Side-chain swaps in a nanobody against a Pseudomonas protein

The target is a P/Homo B domain-containing protein from Pseudomonas.

Target sequence, possibly a single domain: MFLWISGFLKDDAEDDALKFDLVVKPEYEGAVLNILGWKSLEESPDGEWLLSIEQVGQVSTAVNEPLPSNLDVFIGVRA

Starting nanobody, numbered sequentially along the chain: QVQLVESGGGPVEAGGSLRLSCAASGRSLRKYSLAWFRQAPGKEREFLSVLFGITGSISIADSVKGRFTMSRDPAKITVYLQMNGLKPEDTAVYYCAATRAFNLEEVTGPGANFDWGQGTQVTVSS

Backbone model:
């Protein structure tokens, strides 16, 4: 299991292709889980969660990677 | 809005299998999550499974995990519910539903907004 970040064009854009993705490295998982308020990967809810603009900034800092501010950015647990 | 048509229901003997289909149509359909629910007579609607539209990931309710699986036809917006090891307790009307929710808490939560199909009857005899 791992945390996966994905980005799509905002709202009802007809282009629904994946525009950005990032697998969160194991060393950053704890910081990201803390930002989300999740206890562990195993106890995380299924599906995708839209990050607020504030959360995008926090997660970007935690994973030491720029995240797109012009996309809808989701995070979820993948197996 | 999304239009949904279920098919594949019918009578089946206990221990048997059925594969339900849901043909979905509408604008921007790939951004919808598609779910299966069922409702037995006199009971509340029960969540069974969902395919999340954004990522295509699937979640299956614990009550049917191991017996039911969900899949889709990659060439069309058709989702399937494969039901194995059927029991008389599985007798219900099975519904396909579409929603703009992206996670299981939204799909199973009280505020969920769905477009519903008409349902298909599954009757499992002993």
């Amino acid at each position: 299991m791992f945390l996966w970040i994905s980005g799509f064009l905002k709202d009802d854009a007809e282009d629904d292709a994946l525009k950005f993705d990032l697998v969160v490295k194991p060393e950053y998982e704890g910081a990201v889980l803390n930002i989300l308020g999740w206890k562990s990967l195993e106890e995380s809810p299924d599906g995708e969660w839209l990050l607020s603009i504030e959360q995008v900034g926090q997660v970007s800092t935690a994973v030491n990677e720029p995240l797109p501010s012009n996309l809808d950015v989701f995070i979820g647990v993948r197996a | 809005q999304v239009q949904l048509v279920e098919s594949g229901g019918g009578p089946v003997e206990a221990g048997g299998s059925l594969r339900l289909s849901c043909a979905a149509s509408g604008r921007s359909l790939r951004k919808y999550s598609l779910a299966w629910f069922r409702q037995a007579p006199g009971k509340e609607r029960e969540f069974l499974s969902v395919l999340f539209g954004i990522t295509g990931s699937i979640s299956i309710a614990d009550s049917v995990k191991g017996r039911f699986t969900m899949s889709r036809d990659p060439a069309k917006i058709t989702v399937y519910l494969q039901m194995n090891g059927l029991k008389p307790e599985d007798t219900a009307v099975y519904y396909c539903a579409a929603t703009r929710a992206f996670n299981l808490e939204e799909v199973t939560g009280p505020g969920a907004n769905f477009d519903w199909g008409q349902g298909t009857q599954v009757t499992v005899s002993s």

All structures and outcomes here come from computation, and none reflects a measured affinity.

The first step makes F52→P/S59→T/L104→I, and the predicted effect on binding, judged against the starting design as baseline, is a reduction. In the baseline, CDR2 residue F52 rests on target D46 and G47, while S59 of CDR2 and the backbone of L104 in CDR3 both hydrogen-bond to D46. The variant has no reliable modelled pose. All three swaps affect contacts with one target loop, so the blame cannot be apportioned, and none is kept.

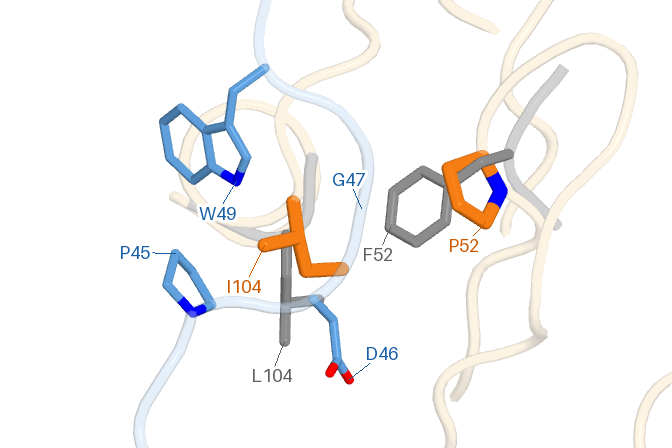
F52→P and L104→I are overlaid on the earlier pose near target D46 and G47, with old side chains gray, new ones orange and target residues blue. Here and below, any dashes link polar atoms that lie close in one sampled model; the description keeps to bonds found in a majority of the models.

Where S59→G is made alone, the binder's predicted affinity slips. Serine touches target D46 and hydrogen-bonds to it, whereas glycine has no side chain to offer, and the complex can no longer be modelled with confidence. The bond to this aspartate probably matters, although glycine may also loosen the binder's backbone.

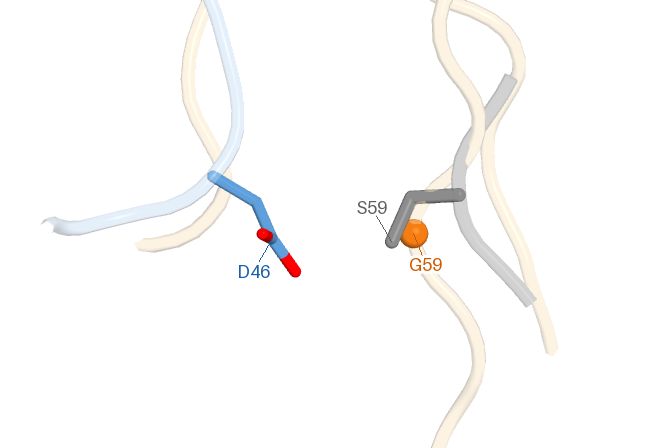
S59→G is shown beside target D46.

The R100→D/N103→D/E105→K variant is set against the baseline, and its predicted binding is inferior. Of these CDR3 residues, R100 forms a salt bridge with target D12, N103 lies against G47 and W49 and bonds to the E48 backbone, and E105 touches W49. No dependable pose emerges. Two new aspartates facing an acidic surface are a plausible cause, but the swaps are not tested separately.

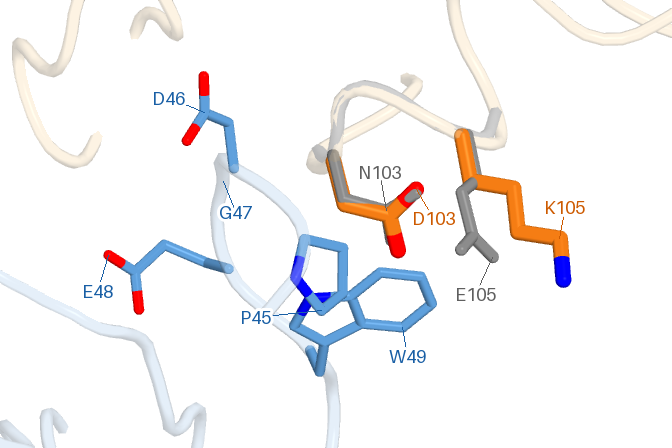
N103→D and E105→K are overlaid on the earlier pose beside target P45 through W49.

For the K31→R variant, the modelled interface binds no differently. In CDR1, lysine hydrogen-bonds to the backbone of target D11 and A13 and touches D16. Arginine instead bonds to the L9 backbone and forms a salt bridge with D72, while binder T55 loses touch with target W4. One long, positive side chain seems able to replace another here, and the baseline keeps lysine.

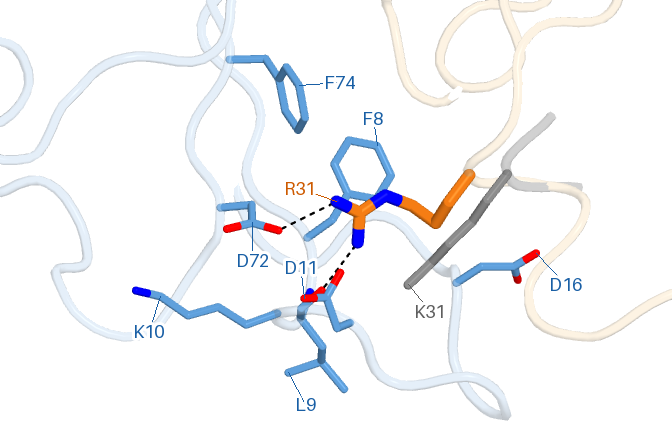
K31→R is shown among target residues including L9, D11, D16 and D72.

Binding is next examined for T55→I in CDR2, and the predicted result is parity with the baseline. Isoleucine sits against target W4 and E48, just as threonine does. Both side chains branch at the beta carbon, and replacing the hydroxyl with more hydrocarbon apparently earns nothing. The swap is not adopted.

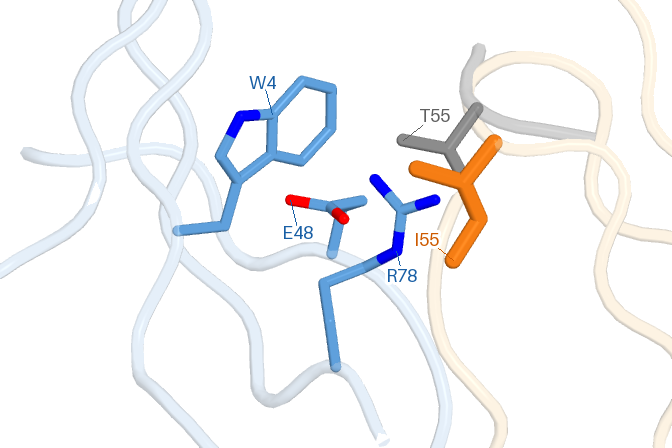
T55→I is shown with target W4, E48 and R78.

The predicted effect of T55→S is an improvement. Threonine contacts target W4 and E48, while serine keeps E48 and exchanges W4 for R78. Since threonine and isoleucine fare alike, the gain may come from removing the beta branch, letting a small polar group settle beside two charged residues. This variant becomes the baseline.

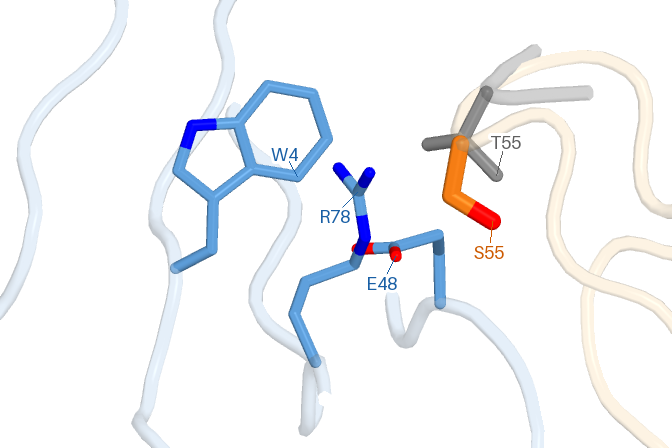
T55→S is shown with target W4, E48 and R78.

With R30→Y in CDR1, computed affinity falls. The baseline arginine lies against target F8 and D16, and its backbone hydrogen-bonds to D16. The tyrosine variant cannot be placed with any certainty. Arginine probably suits this spot because its flexible stem can lie along an aromatic ring while its charge complements the acidic loop, a combination tyrosine lacks.

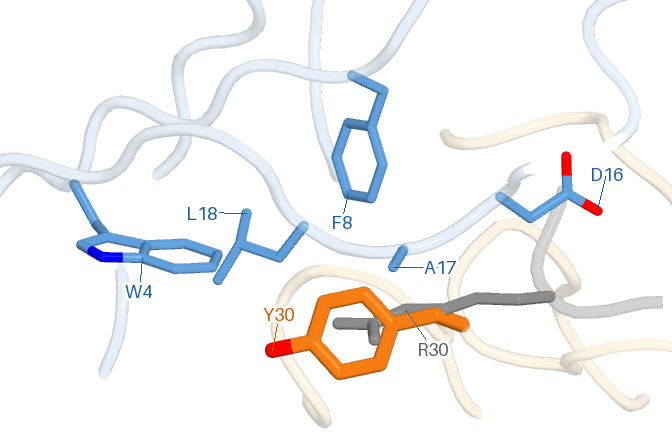
R30→Y is shown near target W4, F8 and D16.

Set against the baseline, Y32→R/S55→T/F102→R is predicted to bind far more weakly. Y32 in CDR1 has no consistent target contact, and S55→T undoes the earlier gain. F102 in CDR3 pairs its backbone with that of target E48 and rests against E48 and F74. Losing this ring may well be costly, but with three swaps and no trustworthy pose, that remains an inference.

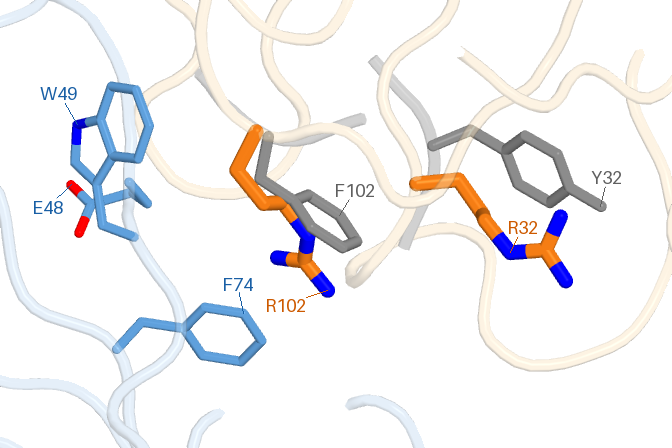
F102→R and Y32→R are shown with target E48, W49 and F74.

For F52→M/I54→H/S55→T, the modelled interface binds worse. These CDR2 swaps remove the ring lying on target D46 and G47, put polar histidine where isoleucine meets F8, E48 and F74, and again reverse the serine swap. The variant's position on the target is unresolved. Histidine may suit the two phenylalanines poorly, though the return to threonine could by itself account for a loss.

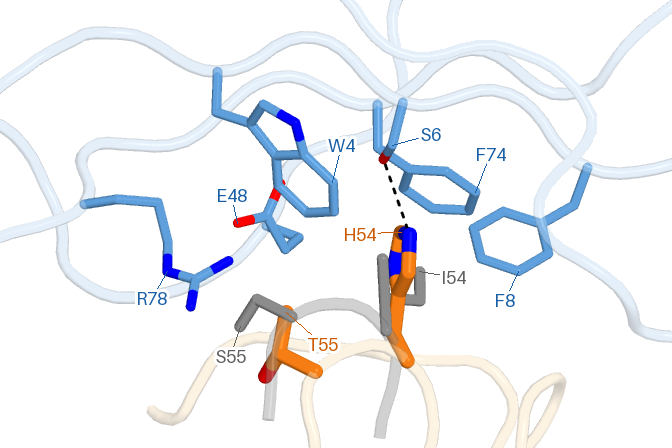
I54→H and S55→T are shown near target W4, F8, E48, F74 and R78.

When K31→N is examined, the prediction is a loss relative to the baseline. Lysine now bonds to the backbone of target L9 and touches D16, whereas asparagine yields no convincing pose. Because arginine is tolerated here and the shorter, neutral asparagine is not, the position appears to need reach, positive charge or both.

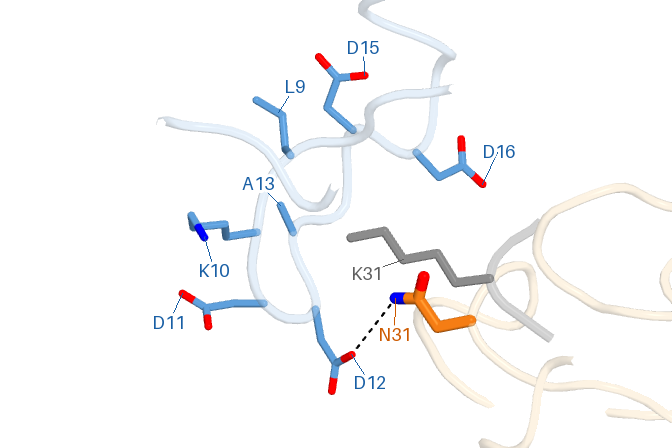
K31→N is shown beside the target loop containing L9, D11 and D16.

The computed effect of L29→T in CDR1 is neutral. Leucine only grazes target D16, and so does threonine; elsewhere, binder L104 stops resting against target D46. A side chain so little involved in the interface probably has little to gain or lose. The baseline retains leucine.

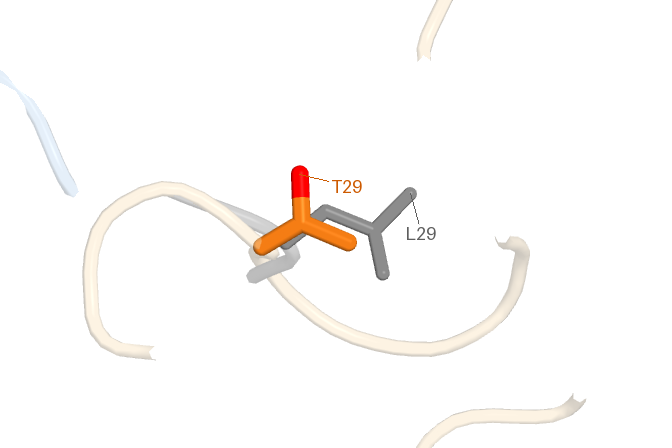
L29→T is shown, with no target residue near enough to be drawn.

Where S59→Q is made, predicted affinity drops. Serine's hydrogen bond to target D46 has no identifiable replacement, as the variant lacks a credible pose. Glutamine can also donate hydrogen bonds, so polarity alone seems insufficient. Its longer, uncharged side chain may fail to reproduce the geometry of the serine hydroxyl.

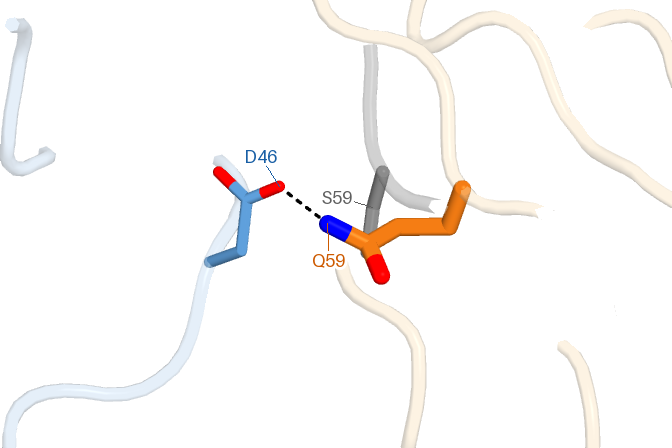
S59→Q is shown beside target D46.

The S55→N/F102→Y/E105→V variant is compared with the baseline, and its predicted binding is far superior. Asparagine keeps serine's contacts with target E48 and R78, regains W4 and adds a hydrogen bond to E48. Tyrosine preserves phenylalanine's backbone pairing with E48 and its packing on E48 and F74. Valine touches target P45, where glutamate touched W49. In CDR1, R27 gains a bond to the target's D12 backbone, and K31 trades contact with D16 for a salt bridge to D72.

The new bond at position 55 and the removal of a negative charge near an acidic loop are both plausible contributors, but no swap is isolated. All three enter the baseline.

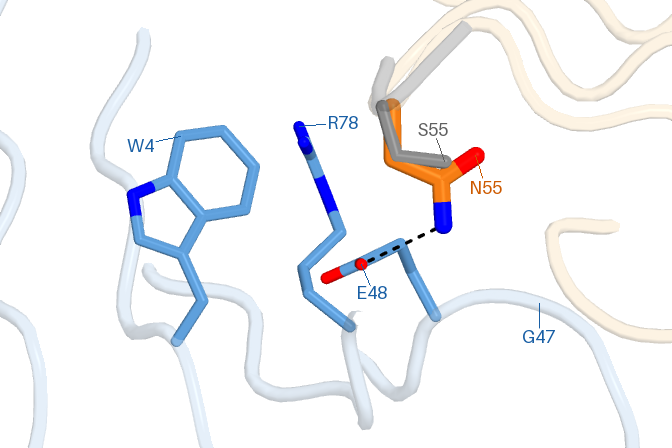
S55→N is shown with target W4, G47, E48 and R78.

For S59→K, the interface is predicted to bind better. Lysine stays against target D46 and replaces serine's hydrogen bond with a salt bridge. CDR1 also shifts: S28 moves its bond from the target's A13 backbone to that of E14, while R27 and K31 lose their bonds to the backbone of D12 and L9. Since glycine and the long but neutral glutamine both lose ground, charge pairing is the likeliest source of the gain. Lysine is carried forward.

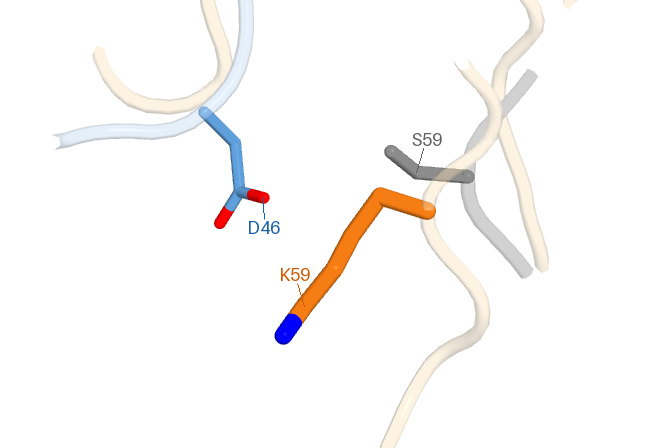
S59→K is shown beside target D46.

Binding is examined for K31→L/I54→H/N103→H, and the computed result is a large loss. In this baseline, binder K31 and I54 both lie against target F8 and F74, with I54 also touching E48. N103 fits against G47 and W49 and bonds to the E48 backbone. The swaps disturb all three CDRs, and no clear pose survives. Histidine at 54 appears in a second losing combination, which is suggestive without singling it out.

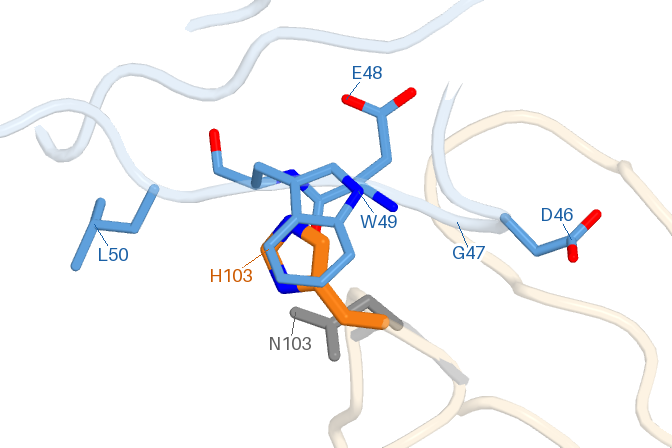
N103→H is overlaid on the earlier pose beside target D46 through L50.

The predicted effect of S28→T in CDR1 is negligible. Serine bonds to the backbone of target E14 and touches D16, while threonine hydrogen-bonds to D16. Binder K31 gains bonds to the L9 and D11 backbone and contact with D16, but R27 loses its salt bridge to target E14. These exchanges seem to cancel, and serine stays.

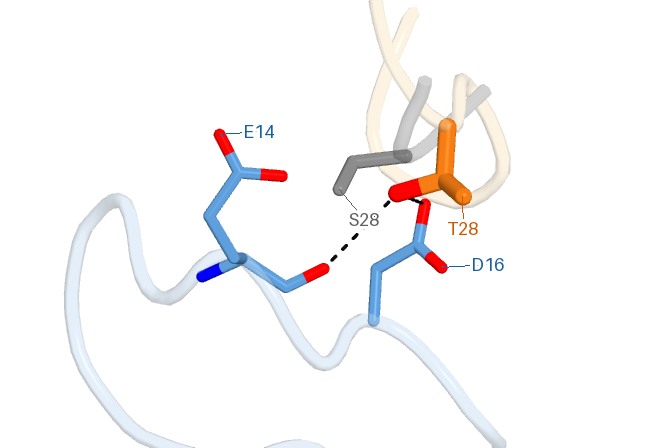
S28→T is shown with target E14 and D16.

With S28→K/F52→D/R100→I, predicted affinity falls steeply. The swaps remove the serine that bonds to the target's E14 backbone, the ring on D46 and G47, and the arginine that now bonds to the D11 backbone. The modelling finds no reliable arrangement. Aspartate at 52 would face target D46, so repulsion is a reasonable suspect, though the other swaps may contribute.

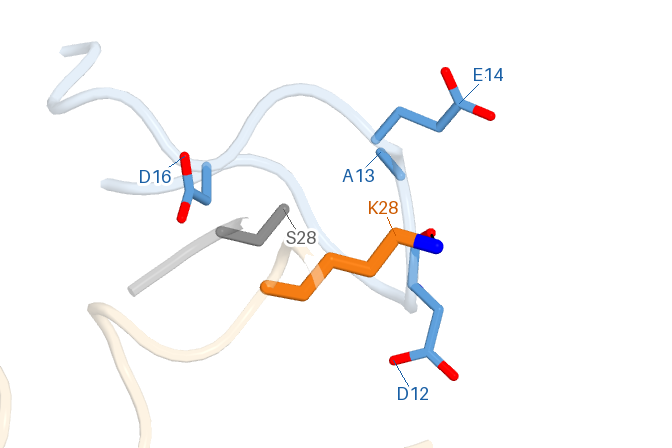
S28→K is shown near target D12, A13, E14 and D16.

Set against the baseline, N55→R/N103→T/L104→V is predicted to be far inferior. Binder N55 and N103 both hydrogen-bond to target E48, and L104 pairs its backbone with D46. The variant's pose is uncertain. Arginine may be crowded or repelled beside target R78, and two beta-branched residues could distort CDR3, but these possibilities cannot be separated. The baseline stands.

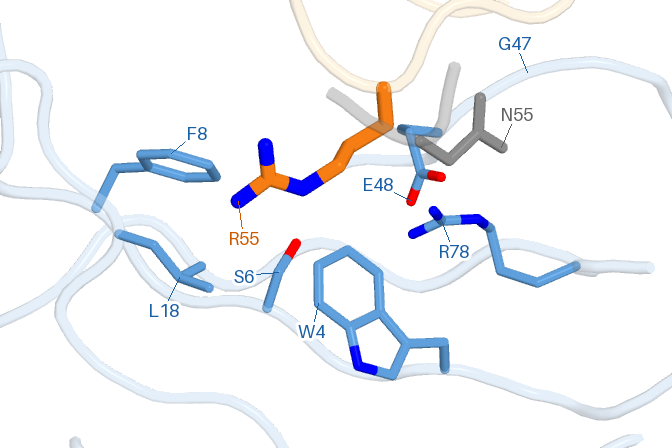
N55→R is shown among target residues including W4, F8, E48 and R78.

The best design overall is the one reached with S59→K. It differs from the start by T55→N/S59→K/F102→Y/E105→V, has a confidently modelled interface and is predicted to bind far better.

Final sequence: QVQLVESGGGPVEAGGSLRLSCAASGRSLRKYSLAWFRQAPGKEREFLSVLFGINGSIKIADSVKGRFTMSRDPAKITVYLQMNGLKPEDTAVYYCAATRAYNLVEVTGPGANFDWGQGTQVTVSS

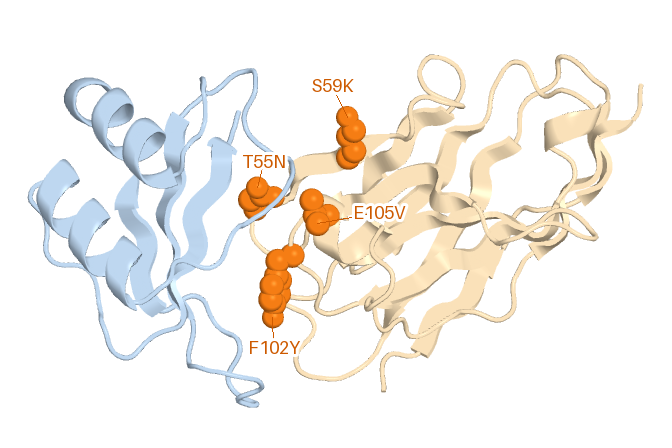
The whole final complex is shown with the target pale blue, the binder pale orange and the side chains that differ from the start as orange spheres.

The predictions favor a binder that grips the target's D46 to W49 loop, covers the aromatic F8 and F74, and complements the acidic stretch from D11 to D16. Single swaps give the firmest guidance. Binder position 59 does best with lysine paired to target D46, followed by serine, with glycine and glutamine disfavored. Position 55, beside target E48 and R78, prefers serine to beta-branched threonine, and takes asparagine in the best combination. Position 30 favors arginine over tyrosine, and position 31 a long, positive side chain. Threonine at 28 or 29 makes little difference.

Evidence from combined swaps is less certain. It favors keeping an aromatic ring at binder positions 52 and 102, hydrophobic isoleucine at 54, arginine at 100, and N103 and L104, which bond to the backbone of the target loop. Uncharged valine at 105, which ends up against target W49, belongs to the best combination. The predictions argue against adding acidic side chains opposite the target's aspartates and glutamates, and against assuming that positive charge helps everywhere, since variants with arginine at 55 or 102 fare poorly.